Mutating a minibinder against a rhodanese domain-containing protein

The target was a rhodanese domain-containing protein from Percomorphaceae.

Target sequence: YLNSILCLCHGLLCSKHQKSPRKGTKEISYEELKALVGKSPNLILIDVRSEEEVAKGHIPGSINIPLNTVEGALKMNPDEFKVRYGVTKPLLDAPELVFHCQIGKRGAMATTKAHQLGYVNARNYAGAYSEWSKKEGK

Starting minibinder: SNRERRRFLRRFQNAFRDVIRRIKRIDVLDEDKIERLLSDEGLSRIVRRYFPGASESTVEFKIESLKILAKLYITGAKSEEEIERYFDEVIRQ

Predicted starting complex, target first:
Amino acid sequence: YLNSILCLCHGLLCSKHQKSPRKGTKEISYEELKALVGKSPNLILIDVRSEEEVAKGHIPGSINIPLNTVEGALKMNPDEFKVRYGVTKPLLDAPELVFHCQIGKRGAMATTKAHQLGYVNARNYAGAYSEWSKKEGK
Amino acid sequence: SNRERRRFLRRFQNAFRDVIRRIKRIDVLDEDKIERLLSDEGLSRIVRRYFPGASESTVEFKIESLKILAKLYITGAKSEEEIERYFDEVIRQ
Repeated sequence: YLNSILCLCHGLLCSKHQKSPRKGTKEISYEELKALVGKSPNLILIDVRSEEEVAKGHIPGSINIPLNTVEGALKMNPDEFKVRYGVTKPLLDAPELVFHCQIGKRGAMATTKAHQLGYVNARNYAGAYSEWSKKEGK
Repeated sequence: SNRERRRFLRRFQNAFRDVIRRIKRIDVLDEDKIERLLSDEGLSRIVRRYFPGASESTVEFKIESLKILAKLYITGAKSEEEIERYFDEVIRQ
């Protein structure tokens, strides 16, 4: 009977990204993100966790914009964004705009909101800080 | 038998529904609580509730399977309705 559970999980994991976009969020893997962190000047990595969570550890180079403020941040004019967050606001077509949180839920919500605001390439790092810290030996 | 297989899968489906019900009660900003629910310890309690007497290896397999399904739901990769349809398809075989 365990094979039936395997068929269920495999079918769901493999279904339909190949033929249509998922209704949910676009995702980036740990391996792809690791290749960008500290190496791509185009990476814009937004950590939507609370300030308290980020204080305990974060992905190098990430910008903390807590989930409750991320929609407002993405609606700011660019000058205000730069003053508040210290970096240039992402362009709508930014190719390496990534959101993440602790386990993936808040990051998916932020990515969906970004898409609704026209950030067509936004992706969720679904493994999130839980995966990152484990794989980085933290 | 096919009847035993269907009963097994319905029991697993009920374990998954219990996990989803618990996730729905947790504030979205409280991902620490979701992380504890989905830990090996958290899911072991749920698996043992629905499969008392299961061997350690089959408990571990069920835990990892529930993590996969819960993650699909949490990230929005699959809706609850989509996951339930796959349960129904697998059970009807």

All structures and outcomes described here are computed predictions, not measurements.

For the first variant, E4P/S57R/G76N, the predicted affinity improved. Binder loop residue Gly76 had only grazed target Gly24, whereas Asn76 hydrogen-bonded to target Thr25, including backbone to backbone. Pro4 gave up the hydrogen bond Glu4 had made to target Tyr1, and position 57 had no lasting target contact either way. The new loop bonds seemed the likeliest benefit, though this variant could not separate the mutations. It became the current lead.

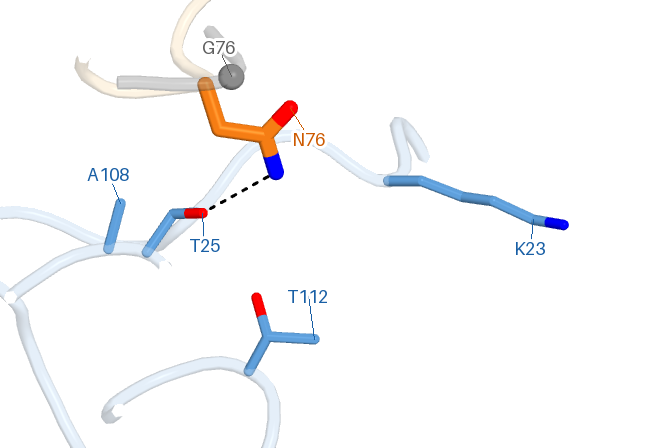
G76N near target Thr25, with the old side chain in gray, the new one in orange and target residues in blue. Throughout, dashed lines are the polar contacts of just the one model drawn; a bond that most other predictions lack is treated as absent in the text.

With E31Q/K78S, the model indicated severely impaired binding. No reliable pose emerged. Glu31, in the binder's second helix, had formed a salt bridge with target Arg106 and hydrogen bonds to the backbone of target Ile103, Lys105 and Arg106, a site well suited to a carboxylate. Binder Lys78 had lain against target Leu12, Ser15 and Lys16. Removing the charge at 31 was a plausible cause, but the shorter side chain at 78 may also have mattered.

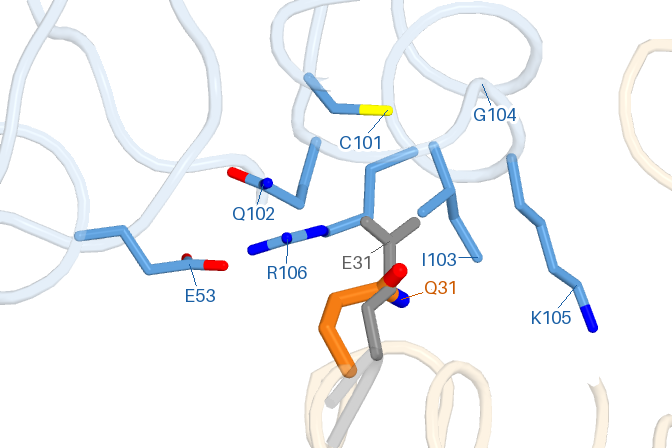
E31Q beside target residues Cys101 to Arg106.

V28Y/T58L/E82N was predicted to be a much worse binder. It too lacked a dependable pose. In the current lead, binder loop residue Val28 rested on target Lys105 and Met109, Thr58 skimmed target Leu2, and Glu82 paired with target Arg22. Crowding by tyrosine or loss of that salt bridge could have been responsible.

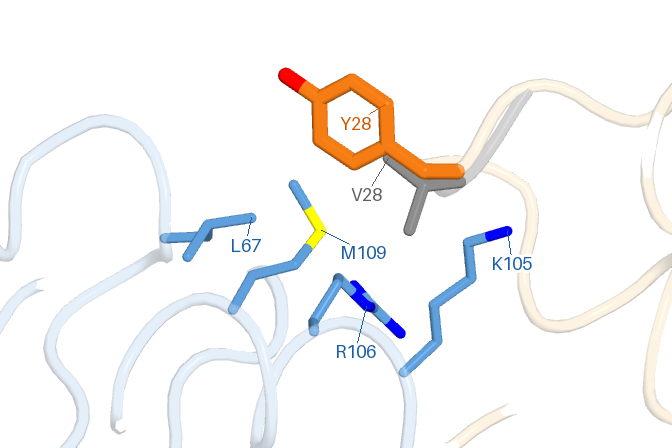
V28Y among target Leu67, Lys105, Arg106 and Met109.

L69M was assessed against the current lead, and its predicted binding was weaker. Leu69, in the binder's fourth helix, sat against target Leu8 and Cys9. Methionine kept both and reached target Leu12, but binder Ile68 lost target Cys9 and Asn76 lost its bonds to target Thr25. The longer side chain may have unsettled its neighbours.

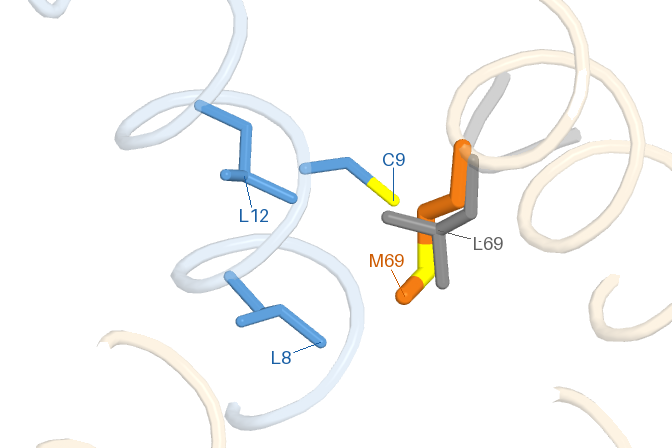
L69M against target Leu8, Cys9 and Leu12.

The computed outcome for S65D/Y86E was unfavorable for binding. Tyr86, in the binder's fifth helix, had covered target Leu8, Gly11 and Leu12 and hydrogen-bonded to Ser15; glutamate kept only Leu12. Binder Asp65 met target Cys7, where serine had brushed Ile5 and Cys9. The pose shifted, and the binder's first helix lost contacts with target Tyr1 and Ser4. Placing carboxylates along this largely hydrophobic target helix was probably costly.

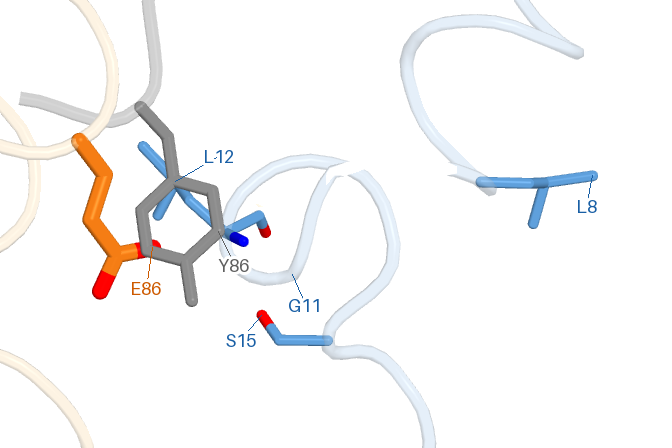
Y86E alongside target Leu8, Gly11, Leu12 and Ser15.

Relative to the current lead, K78I was predicted to bind better. Isoleucine in this binder loop kept the packing against target Leu12 and Lys16 while giving up the hydrogen bond to Ser15, and binder Pro4 settled against target Tyr1. A hydrophobic side chain presumably suited Leu12 and avoided putting a positive charge beside Lys16. The mutation was carried forward.

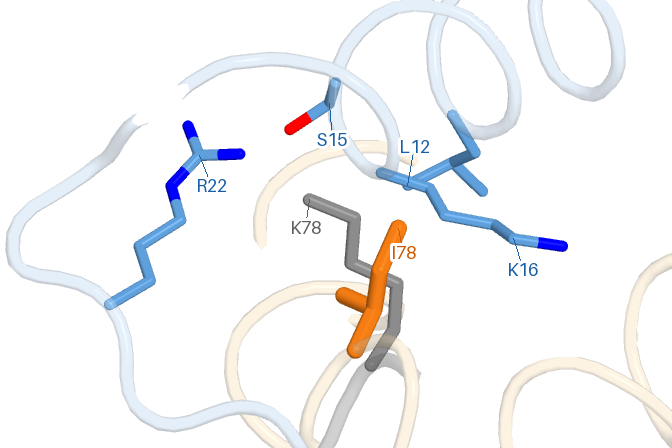
K78I near target Leu12, Ser15 and Lys16.

When L69M was tried on this new lead, the predicted affinity declined. Methionine again added target Leu12 to its contacts, and binder Ile68 again lost target Cys9, although this time the Asn76 bonds survived. The repetition suggested that leucine's shape fitted better here, despite its shorter reach.

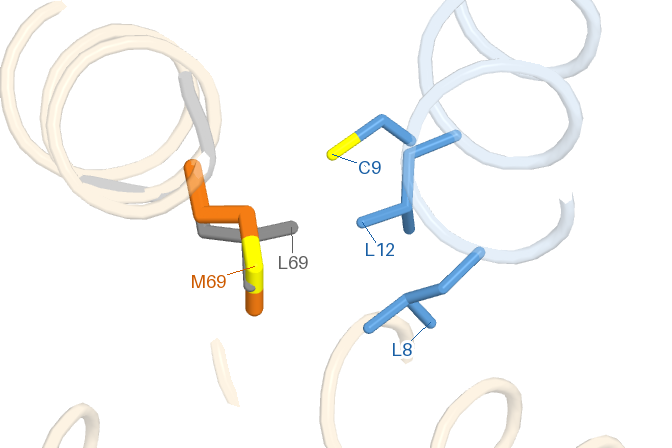
L69M in the Ile78 background, with target Leu8, Cys9 and Leu12.

For F61V, the model indicated essentially unaltered binding. Phe61, in the binder's fourth helix, lay across target Leu2, Ile5 and Leu6. Valine lost Ile5 but kept both leucines, and binder Lys62 picked up Leu2. The aromatic ring appeared dispensable, but the current lead stayed as it was.

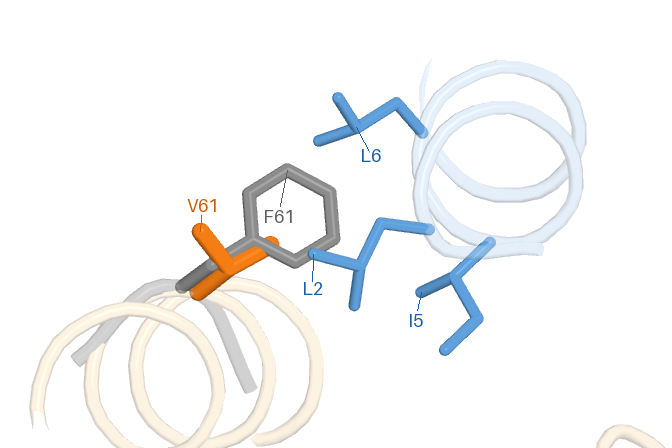
F61V facing target Leu2, Ile5 and Leu6.

L29E/Y86H was predicted to be a much better binder. Binder loop residue Leu29 had made only glancing contact with target Leu67 and Arg106. Glutamate formed a salt bridge with Arg106, despite lying near the like charge of target Glu53. Alongside it, binder Val28 gained a backbone hydrogen bond to Arg106, and Glu31 packed against target Gln102. Binder His86 kept target Leu12 but lost Leu8 and Gly11. The contacts pointed toward the Arg106 network, without excluding a contribution from histidine. This variant became the current lead.

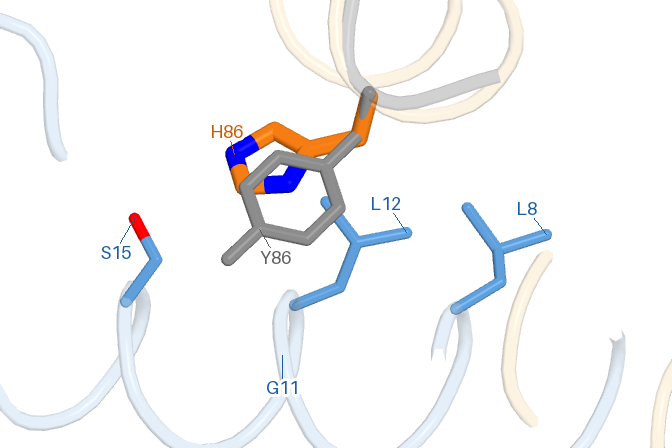
Y86H beside target Leu8, Gly11, Leu12 and Ser15.

E29D/T58P/A77F was compared with that lead, and its predicted binding was far weaker. The shorter Asp29 lost the salt bridge to target Arg106, and binder Val28 lost its backbone bond to the same residue. Binder Phe77 lay against target Lys16 as alanine had, but neighbouring Asn76 lost its backbone bond to target Thr25. Pro58 remained at the fringe by target Leu2, though proline could have strained the binder's fourth helix. Any of these might have contributed.

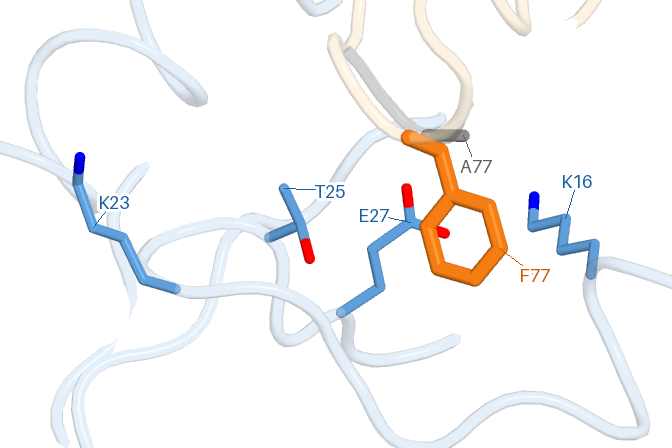
A77F near target Lys16, Lys23, Thr25 and Glu27.

The computed result for P4L/F8Y/V28D went against binding. Binder Asp28 gained a salt bridge to target Lys105 and still touched Met109, but lacked valine's backbone bond to Arg106. In the binder's first helix, Tyr8 kept target Tyr1 and lost Ile5, while Leu4, like proline, hardly reached Tyr1. The new charge pair evidently did not make up for the combined losses.

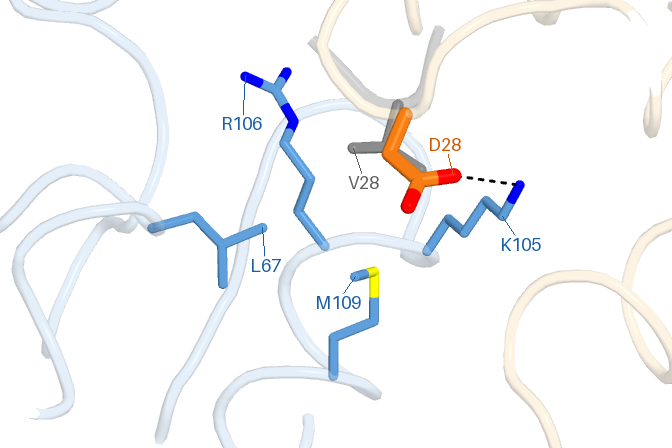
V28D with target Lys105, Arg106 and Met109.

Relative to the current lead, I23S/F61Y was predicted to bind far worse. The binder adopted a different pose, in which Tyr61 left target Leu2, Ile5 and Leu6 for Pro78, Lys89 and Leu91, and hydrogen-bonded to target Tyr119 and the Pro90 backbone. Ile23, in the binder's first helix, had scarcely touched target Lys105, so any harm from serine may have come through the binder's own packing.

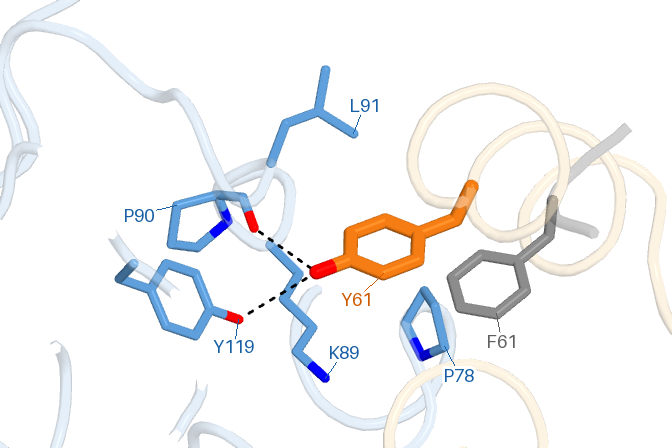
F61Y near target Pro78, Lys89, Pro90, Leu91 and Tyr119, with the old binder laid onto the new pose.

For F8Y/V90I, the predicted affinity held steady. Binder Tyr8 again lost target Ile5, and Ile90, in the fifth helix, kept target Leu8 but lost Ser4. These conservative mutations seemed tolerable and were not kept. Their neutrality suggested that the earlier P4L/F8Y/V28D decline owed more to position 28 or 4.

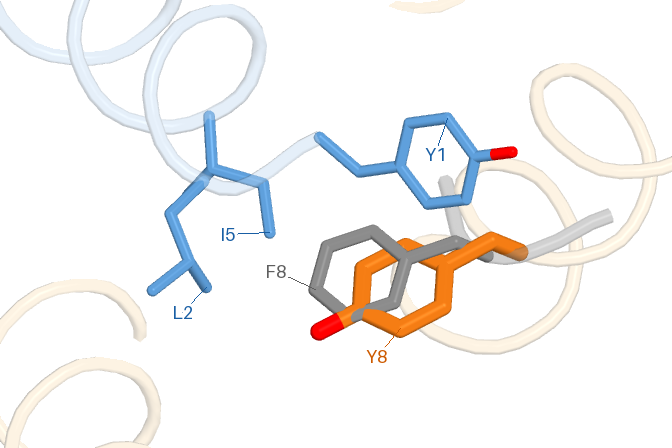
F8Y next to target Tyr1, Leu2 and Ile5.

With F61Y alone, the model indicated little change in binding. Tyrosine stayed at the original site, touching target Leu2 but no longer Ile5 or Leu6. Binder position 61 again looked forgiving, which implicated I23S, alone or combined with tyrosine, in the earlier change of pose.

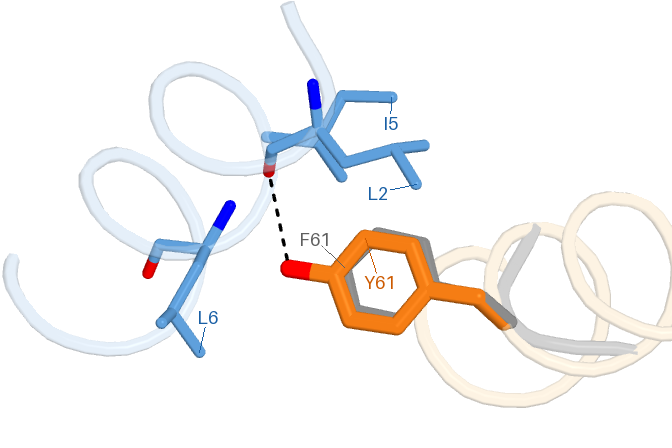
F61Y by target Leu2, Ile5 and Leu6.

The reversion N76G was predicted to be a much worse binder. Glycine lost the hydrogen bonds to target Thr25 and had no lasting target contact, while binder Thr75 came away from target Ala126. New polar contacts from binder Glu35 and Glu82 did not compensate. This isolated Asn76 as important, probably because it fastened the loop to Thr25.

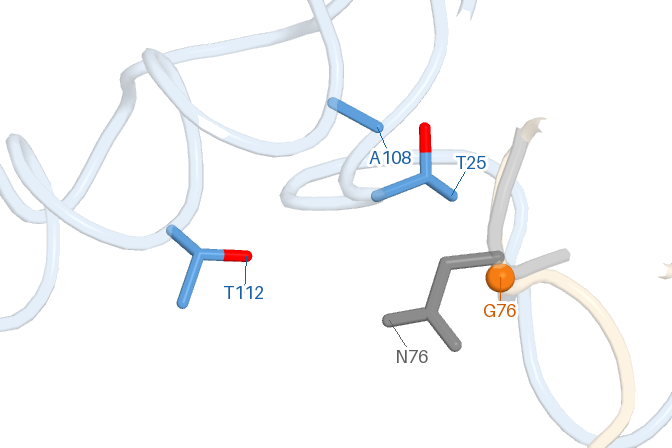
N76G near target Thr25, Ala108 and Thr112.

E29M was weighed against the current lead, and its predicted binding was weaker. Like the original leucine, methionine only brushed target Leu67 and Arg106. The salt bridge disappeared, along with the backbone bond from binder Val28 to Arg106 and the packing of Glu31 against target Gln102. Since His86 remained, this supported a benefit from Glu29 itself, apparently requiring both charge and reach.

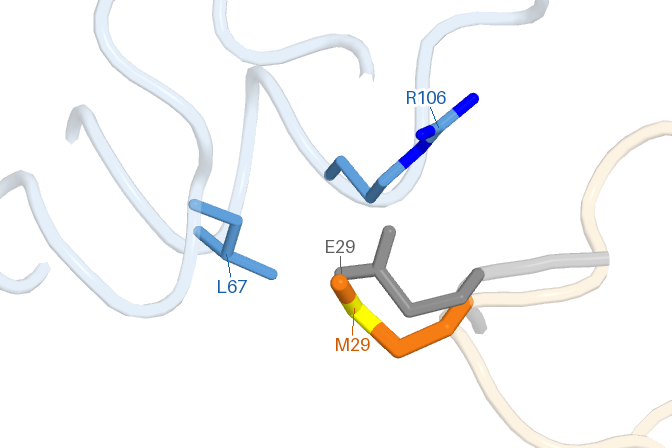
E29M beside target Leu67 and Arg106.

The best design overall was therefore the one that emerged from L29E/Y86H, carrying E4P/L29E/S57R/G76N/K78I/Y86H. It was predicted to bind far better than the starting design, with a confidently modelled interface.

Final sequence: SNRPRRRFLRRFQNAFRDVIRRIKRIDVEDEDKIERLLSDEGLSRIVRRYFPGASERTVEFKIESLKILAKLYITNAISEEEIERHFDEVIRQ

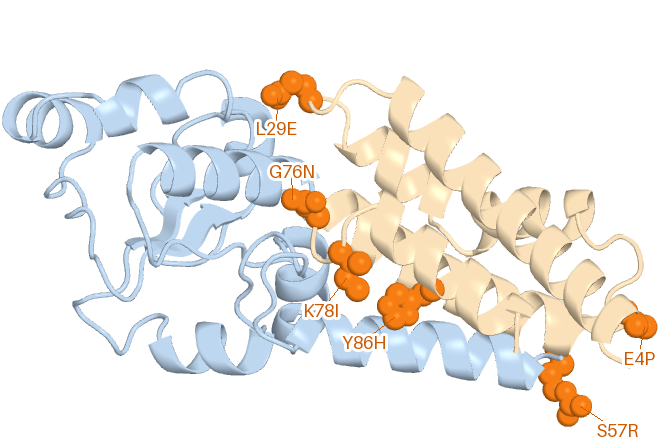
The final complex, with the target in pale blue, the binder in pale orange and side chains that differ from the start as orange spheres.

Taken together, the predictions favored polar anchors beside a hydrophobic surface. Around target Arg106, they favored glutamate at binder position 29, with Glu31 engaging both the arginine and the nearby backbone and Val28 resting on target Lys105 and Met109, although 28 and 31 were never mutated alone. At target Thr25, they favored the hydrogen bonds of binder Asn76. Along the target's N-terminal helix, they favored binder Leu69 against Leu8 and Cys9, and Ile78 against Leu12 and Lys16. Binder positions 8, 61 and 90 tolerated the other nonpolar or aromatic residues tried, while the separate value of Pro4, Arg57 and His86 remained unknown.

The predictions argued against methionine at binder position 69, glycine at 76 and a hydrophobic residue at 29. Less certainly, because other mutations came with them, they also disfavored shortening Glu29, neutralizing Glu31, making Val28 bulky or charged, making Ile23 polar, and placing acids at 65 and 86 against the target's hydrophobic helix.